Antibody Fv design against a Demequina nucleotidyltransferase family protein

The target was a nucleotidyltransferase family protein from an unclassified Demequina.

Target sequence: MLDWDEVRARIVALGMGLDDVILMGSGPMLAHGLVDRIGDVDLVARGAAWRHAALCGSSEAGARGDQVVRLHGSVEVFSGWFGRPADEVFATASRVDGILVGSLEEVLAFKLVLGRPKDLPHIAILREAIRRSGTSFS

Starting Fv, numbered sequentially along each chain: VH: QVQLVQSGAEVKKPGASVKVSCKAFGYTLTSNFIHWVRQAPGQGLEWVGWIDPYNGETNYAQKFQGRVTMTRDTSISTAYMELSRLRSDDTAVYYCARQVYYGIIAKGPDYWGQGTMVTVSS VL: DIQMTQSPSSVSASVGDRVTIACRASQSIINYLNWYQQRPGKAPQLLIYAASTLHSGVPSRFSGSGSGTDFTLTINSLQPEDFATYYCQQYYLGHHTFGGGTKLEIK

Structure prediction before any mutation:
Amino acid sequence: MLDWDEVRARIVALGMGLDDVILMGSGPMLAHGLVDRIGDVDLVARGAAWRHAALCGSSEAGARGDQVVRLHGSVEVFSGWFGRPADEVFATASRVDGILVGSLEEVLAFKLVLGRPKDLPHIAILREAIRRSGTSFS
Amino acid sequence: QVQLVQSGAEVKKPGASVKVSCKAFGYTLTSNFIHWVRQAPGQGLEWVGWIDPYNGETNYAQKFQGRVTMTRDTSISTAYMELSRLRSDDTAVYYCARQVYYGIIAKGPDYWGQGTMVTVSS
Amino acid sequence: DIQMTQSPSSVSASVGDRVTIACRASQSIINYLNWYQQRPGKAPQLLIYAASTLHSGVPSRFSGSGSGTDFTLTINSLQPEDFATYYCQQYYLGHHTFGGGTKLEIK
């Protein structure tokens, strides 16, 4: 389980252009301080950042034309996100401490579909965080 | 073209188990959840559960807890549903269906297999 | 589990009619609702997702509306091929449930 500083350090250490890498999965909750630690670092990369990741590890097929590279330190880099092109994911991203992160609305939508016991506390936290930021930029 | 092809019809006795397969074509199995839904003759649709083929995580309807096991073999692009301790009221057509995920606009199951008739009779 | 109550259980209508089918959730599901069409002997086919979004390839005479607990499927200008059973399905919070179905019979 990793805190925000550890996650940030691993992303920066990859040496990829930070404008072309976005933190997805549970990462946006961590970046916004909604959880204290996460188990995996899920990244989406585009362009040269994707090509860099593909040279650093073995790629395998993922969702609908997506590829995934599994790297050290529980880092996975995807060429897209559950069938969505990477550029669509980047369009709604925000930057936290120099790292692009996916929107909390997308994290919430994902957890609302899953509804696992571990997702229920996160759903409540996400709803509150999104409601508080509804008149401000995140 | 996306297609889900299920195994053939099964006839079982009460107390037995059945394992139905669902093979994915035209997309990567691990990219989408697979749902299992059943329909007894002349009845409506009943959700059994889902599996995430990427990591094997499952979620079962309360009614089936303890009797259903959903698995997958990613090397052959196939999902499975096994139902144990069969009863006559488990007689139904069993469908697999995939669910595609589109960020904020979540989408329910969109493509269905052809169905597998499971008949439980003494 | 979230219960889905679908009404009517059956409806008779003529070609060209407008038909409305209702679905009510026992608690808010926001817009996490599908509508399916099932023809006799066939698997269900998705018509509407997210309560109101038309699935690819579905004719524009089908529309969905509603949010929260109350949802409606509308078929404008009923065609012979629309003779089928229709189901709503909620997909909120990980456990899915279907409405009881509405059988559409052509007079």
């Amino acid at each position: 389980m990793l805190d925000w500083d550890e996650v940030r350090a691993r992303i920066v250490a990859l040496g990829m252009g930070l404008d072309d890498v976005i933190l997805m999965g549970s990462g946006p909750m961590l970046a916004h301080g909604l959880v204290d630690r996460i188990g995996d670092v899920d990244l989406v990369a585009r362009g040269a950042a994707w090509r860099h990741a593909a040279l650093c590890g073995s790629s395998e097929a993922g969702a609908r034309g997506d590829q995934v590279v599994r790297l050290h330190g529980s880092v996975e880099v995807f060429s897209g996100w559950f069938g969505r092109p990477a550029d669509e994911v980047f369009a709604t991203a925000s930057r936290v401490d120099g790292i692009l992160v996916g929107s909390l609305e997308e994290v919430l939508a994902f957890k609302l579909v899953l509804g696992r016991p571990k997702d229920l506390p996160h759903i409540a936290i996400l709803r509150e965080a999104i409601r508080r930021s509804g008149t401000s930029f995140s | 073209q996306v297609q889900l092809v299920q195994s053939g019809a099964e006839v079982k006795k009460p107390g037995a188990s059945v394992k139905v397969s669902c093979k994915a074509f035209g997309y990567t199995l691990t990219s989408n959840f697979i749902h299992w839904v059943r329909q007894a003759p002349g009845q409506g649709l009943e959700w059994v559960g889902w599996i995430d083929p990427y990591n094997g995580e499952t979620n079962y309807a309360q009614k089936f807890q303890g009797r259903v096991t959903m698995t997958r073999d990613t090397s052959i692009s196939t999902a499975y549903m096994e139902l144990s301790r069969l009863r006559s009221d488990d007689t139904a057509v069993y469908y697999c269906a995939r669910q595609v995920y589109y960020g904020i606009i979540a989408k329910g199951p969109d493509y269905w297999g052809q169905g597998t008739m499971v008949t439980v009779s003494s | 589990d979230i219960q889905m109550t679908q009404s009517p259980s059956s409806v008779s209508a003529s070609v060209g009619d407008r038909v409305t089918i209702a679905c009510r959730a026992s608690q808010s599901i926001i817009n996490y609702l599908n509508w399916y069409q099932q023809r006799p002997g066939k698997a269900p086919q998705l018509l509407i997702y997210a309560a109101s979004t038309l699935h690819s390839g579905v004719p524009s005479r089908f529309s969905g509306s509603g949010s929260g607990t109350d949802f409606t499927l509308t078929i404008n200008s009923l065609q012979p091929e629309d003779f089928a059973t229709y189901y709503c399905q909620q997909y909120y919070l990980g456990h899915h449930t279907f409405g009881g179905g509405t059988k559409l019979e052509i007079k």

All structures and binding effects described here were computed, not measured.

1. Changing VH lysine 107 to leucine left predicted affinity about the same. The starting design had no reliably modelled position on the target, and the new leucine in CDR-H3 found no lasting contact. The starting sequence remained the working design.

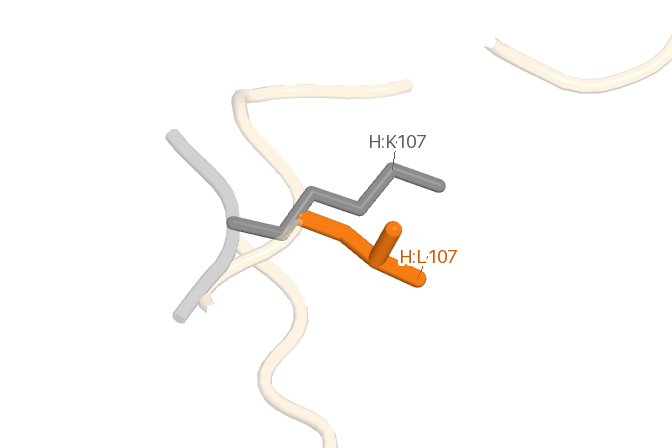
VH lysine 107 (gray) to leucine (orange), with the old binder laid onto the new pose and no target residue (blue in other close-ups) near enough to draw. Here and below, any dashes link polar atoms that lie close in one sampled model; the discussion ignores those that don't recur across predictions.

2. VH glycine 103 to glutamate in CDR-H3, with VL glycine 94 to tyrosine in CDR-L3, scored below the working design. Neither design could be placed with confidence. Losing the glycines may have restricted the loops, but no contacts were available to support this.

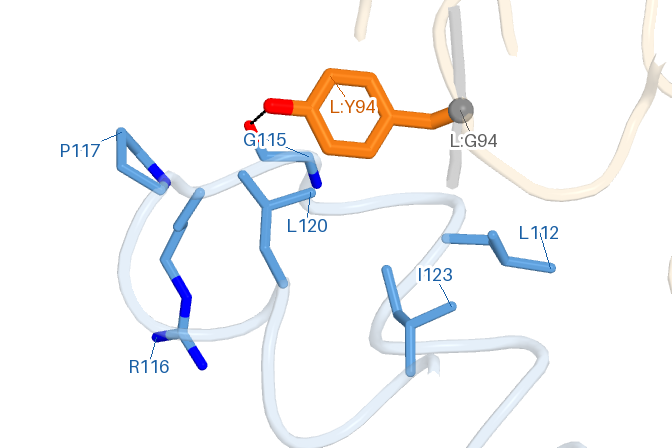
VL glycine 94 to tyrosine near target Leu112, Gly115, Arg116 and Pro117, with the old binder laid onto the new pose.

3. VH glutamine 99 to asparagine scored level with the working design and was not kept. It shortened a CDR-H3 side chain while preserving the amide, and the binding geometry stayed uncertain.

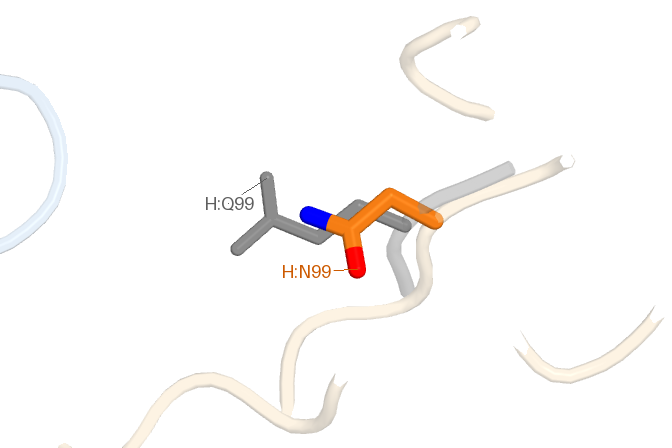
VH glutamine 99 to asparagine, with the old binder laid onto the new pose and no target residue in range.

4. The calculation disfavored VL leucine 93 to aspartate. A hydrophobic CDR-L3 side chain became a charged one, but without a dependable model of the complex the loss could not be traced to a contact.

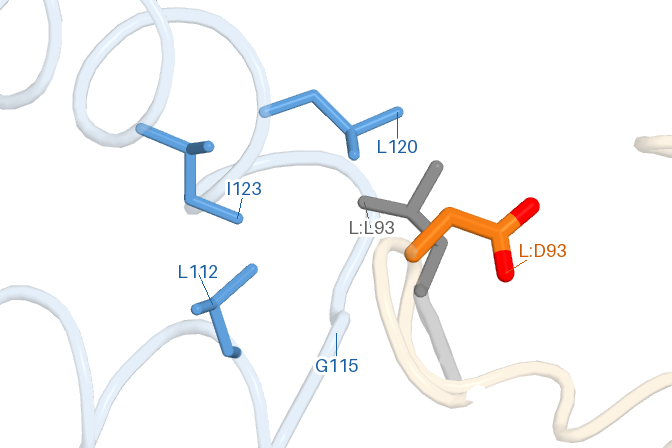
VL leucine 93 to aspartate, with target Leu112, Gly115, Leu120 and Ile123.

5. Predicted affinity decreased with VH tyrosine 54 to glutamate and VH tyrosine 101 to lysine. Charges replaced aromatic rings in CDR-H2 and CDR-H3. The interface remained unresolved, and the two effects could not be separated.

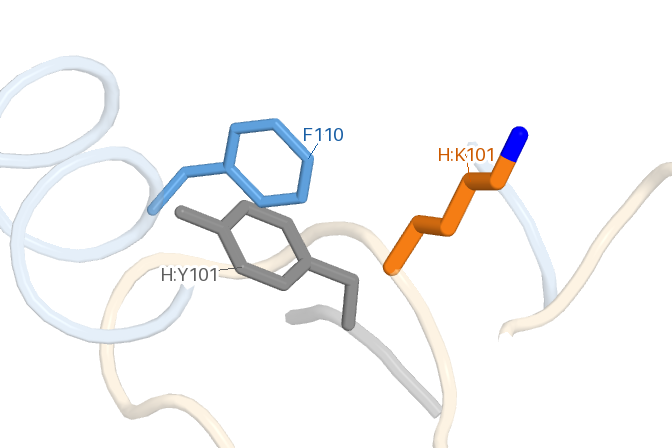
VH tyrosine 101 to lysine near target Phe110, with the old binder laid onto the new pose.

6. VH asparagine 59 to glycine and VL tyrosine 92 to arginine together scored below the working design. CDR-H2 lost an amide and CDR-L3 traded a ring for a positive charge. Again, no trustworthy contacts explained the result.

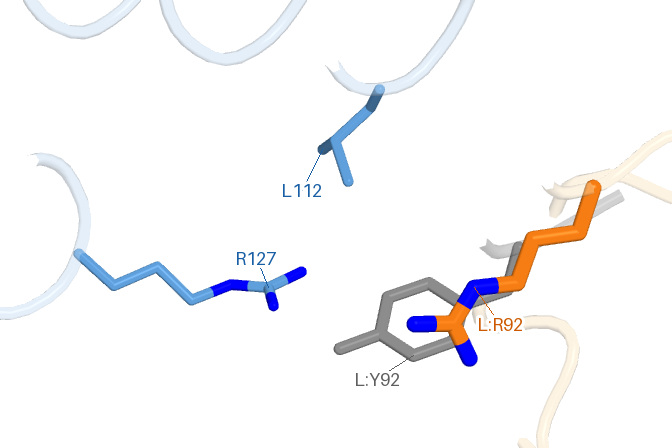
VL tyrosine 92 to arginine, with target Leu112 and Arg127.

7. VL isoleucine 30 to glutamate increased predicted affinity. The Fv now took up a defined position, in which this CDR-L1 glutamate formed a salt bridge with target Arg127. That charge pairing, impossible for isoleucine, plausibly helped settle the complex. The variant became the working design.

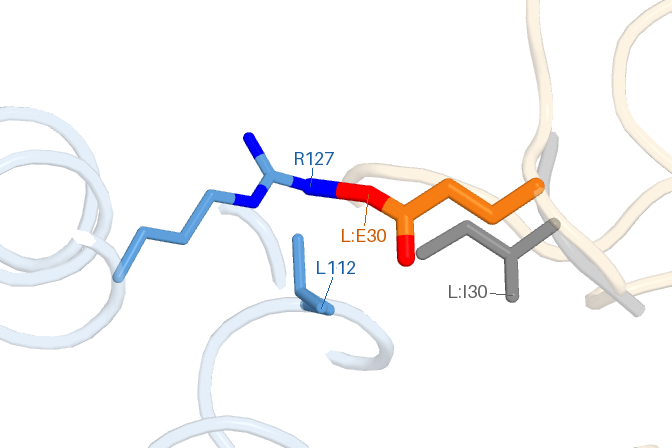
VL isoleucine 30 to glutamate, with target Leu112 and Arg127.

8. VH glutamine 99 to tryptophan and VH tyrosine 101 to phenylalanine, both in CDR-H3, were favored by the calculation and carried forward. VH Gln99 had only grazed target Val113, and the tryptophan held no consistent contact. VH Tyr101 had rested against target Phe82 and Phe110 and hydrogen-bonded to the backbone of Glu106. Phenylalanine lost that bond and lay against target Phe82, Val113 and Leu114. This hydrophobic patch seemed to suit an aromatic ring, but neither change could be credited alone.

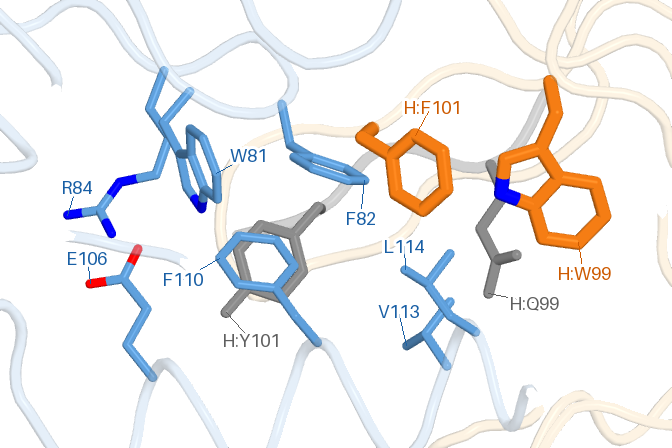
VH tyrosine 101 to phenylalanine and glutamine 99 to tryptophan, with target Phe82, Glu106, Phe110, Val113 and Leu114.

9. VH aspartate 52 to threonine with VH tyrosine 54 to serine decreased predicted affinity. In CDR-H2, Asp52 had formed a salt bridge with target Arg64. VH Tyr54 had covered target Glu60, Gly62, Val68 and Arg70, with hydrogen bonds to Arg70 and Glu76. Both replacements reached only target Ala63, the threonine just faintly. Losing the charge pair, the broad ring contact or both probably explained the decrease.

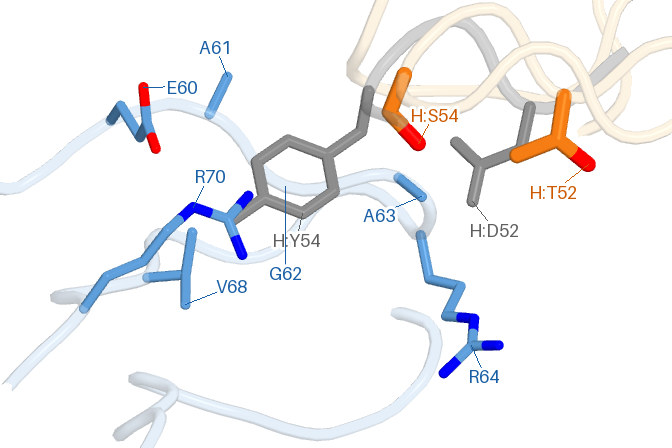
VH tyrosine 54 to serine and aspartate 52 to threonine, with target Glu60, Gly62, Ala63, Arg64, Val68 and Arg70.

10. VH glutamate 57 to glutamine with VH phenylalanine 101 to arginine scored far below the working design. Glu57 in CDR-H2 had formed salt bridges with target Arg116 and Lys118, while VH Phe101 had occupied the hydrophobic patch. The variant could no longer be placed reliably. Neutralizing an acid beside basic residues and bringing a charge to a nonpolar surface were both plausible causes.

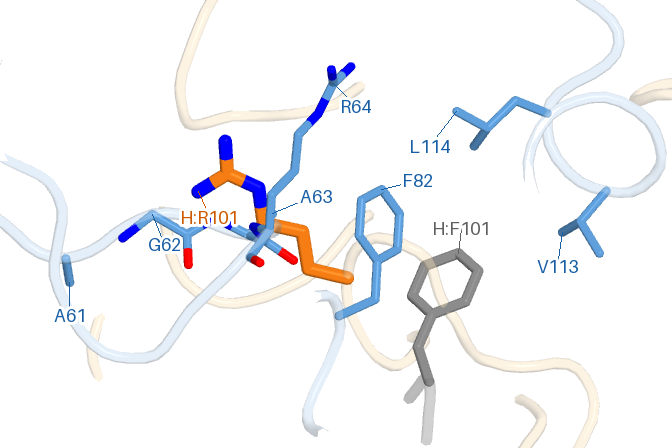
VH phenylalanine 101 to arginine near target Phe82, Val113 and Leu114, with the variant laid onto the earlier design's pose.

11. With VH isoleucine 104 changed to proline, predicted affinity increased. The isoleucine had touched target Glu106 and Ala109, whereas the proline sat against Ala109 and Phe110 on a target helix. A better nonpolar match or a stiffer CDR-H3 may have been responsible. The proline joined the working design.

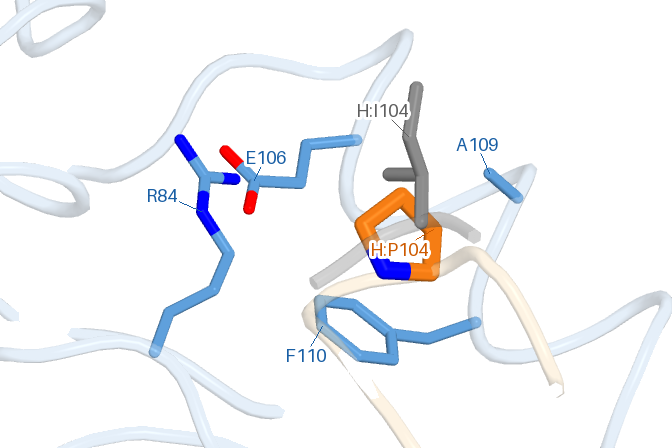
VH isoleucine 104 to proline, with target Arg84, Glu106, Ala109 and Phe110.

12. VH proline 53 to serine was strongly disfavored by the calculation. Neither residue made a persistent target contact, but the surroundings shifted. VH Thr30 lost its backbone hydrogen bond with target Ala63, VH Phe33 left the same alanine, and VH Tyr54 left target Glu60. New contacts with target Phe110 and Val113 did not compensate. The proline probably held CDR-H2 in a shape that positioned its neighbors.

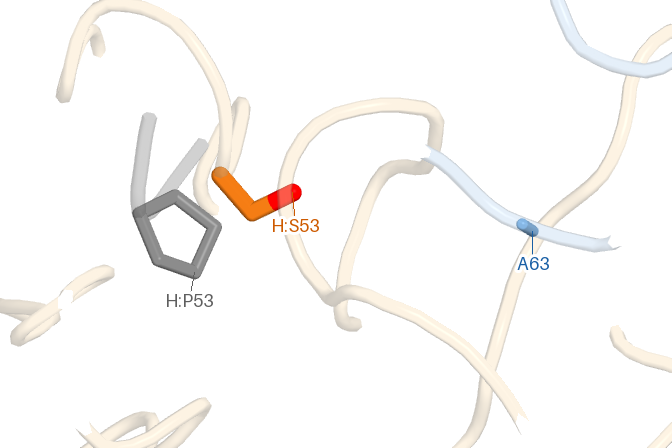
VH proline 53 to serine, with target Ala63.

13. VH tryptophan 99 to leucine, together with VL histidine 95 to glutamine in CDR-L3, scored above the working design, and both were kept. Neither position engaged the target steadily before or after. Elsewhere, VH Thr30 exchanged its hydrogen bond with target Ala63 for bonds to the backbone of Gly62 and Arg64, and VH Tyr102 met target Pro85. VH Thr28 and Phe33 lost contact with target Ala61 and Ala63, respectively. These mixed shifts did not clearly explain the gain.

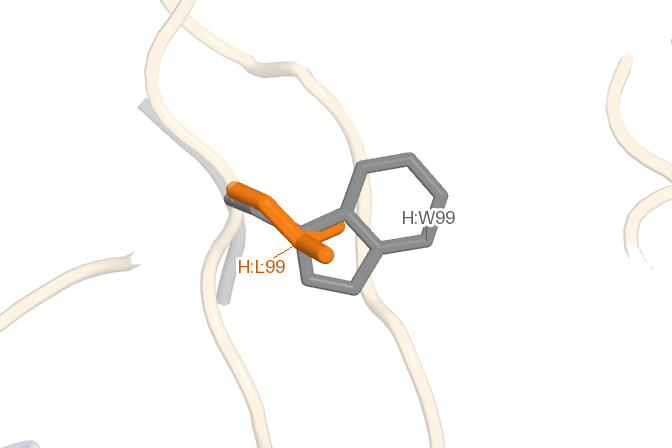
VH tryptophan 99 to leucine, with no target residue close enough to draw.

14. Changing VH phenylalanine 101 back to tyrosine increased predicted affinity, and the change was kept. The ring stayed on target Phe82 and Val113 but left Leu114, and its hydroxyl showed no hydrogen bond to the target. In CDR-H1, VH Thr28, Thr30 and Phe33 regained their contacts with target Ala61 and Ala63, while hydrogen bonds to the target backbone at Gly62, Arg64 and Gly65 disappeared. The benefit may therefore have been indirect, and it cautioned against crediting phenylalanine for trial 8.

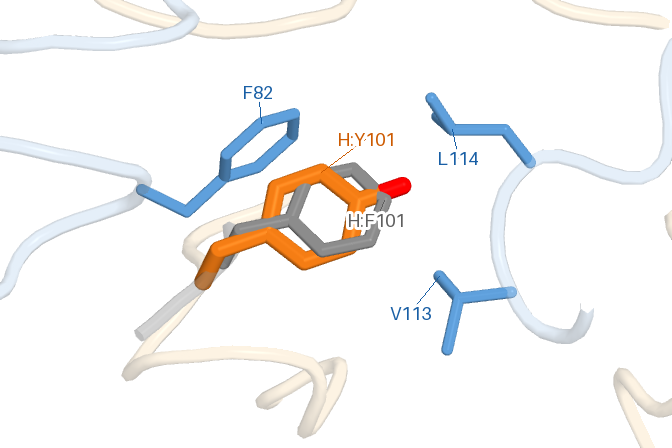
VH phenylalanine 101 to tyrosine, with target Phe82, Val113 and Leu114.

The design from trial 14 was the best overall and scored far above the start. It differed by VH glutamine 99 to leucine, VH isoleucine 104 to proline, VL isoleucine 30 to glutamate and VL histidine 95 to glutamine.

Final Fv: VH: QVQLVQSGAEVKKPGASVKVSCKAFGYTLTSNFIHWVRQAPGQGLEWVGWIDPYNGETNYAQKFQGRVTMTRDTSISTAYMELSRLRSDDTAVYYCARLVYYGPIAKGPDYWGQGTMVTVSS VL: DIQMTQSPSSVSASVGDRVTIACRASQSIENYLNWYQQRPGKAPQLLIYAASTLHSGVPSRFSGSGSGTDFTLTINSLQPEDFATYYCQQYYLGQHTFGGGTKLEIK

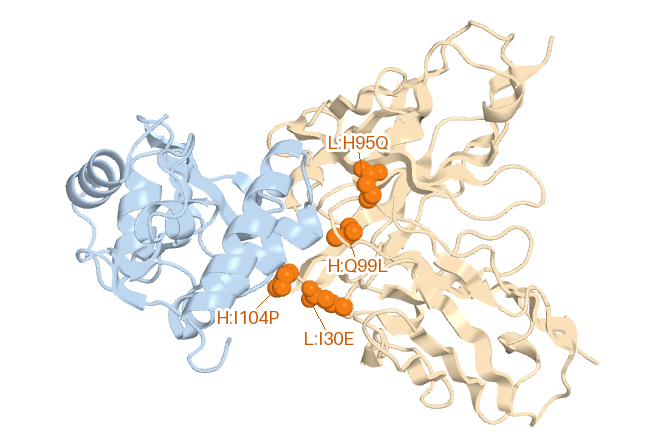
The whole final complex, with the target pale blue, the binder pale orange and side chains that differ from the start as orange spheres.

The predictions favored rings against the target's hydrophobic surface: VH Tyr101 on Phe82 and Val113, and VH Pro104 on Ala109 and Phe110. In the final model, VL Tyr32, Tyr91, Tyr92 and Leu93 extended this cover over target Leu112 and Val113. Hydrogen bonds to the target backbone came from VH Thr30, Asn59 and Gly103 and from VL Leu93 and Gly94.

They also favored acids facing the target's basic residues. VH Asp52 paired with target Arg64, and VH Glu57 with target Arg64, Arg116 and Lys118, while the nearby VH Tyr54 lay across the target's strands. Glutamate was preferred to isoleucine at VL position 30, although in the final model target Arg127 was engaged by VL Tyr92 instead.

The clearest change to avoid was replacing VH Pro53 with serine, even though that position had no steady contact. The calculation also disfavored aspartate at VL position 93. Paired changes, whose individual effects remained uncertain, argued against neutralizing the CDR-H2 acids, replacing interface aromatics with small or charged residues, and enlarging VH Gly103 or VL Gly94.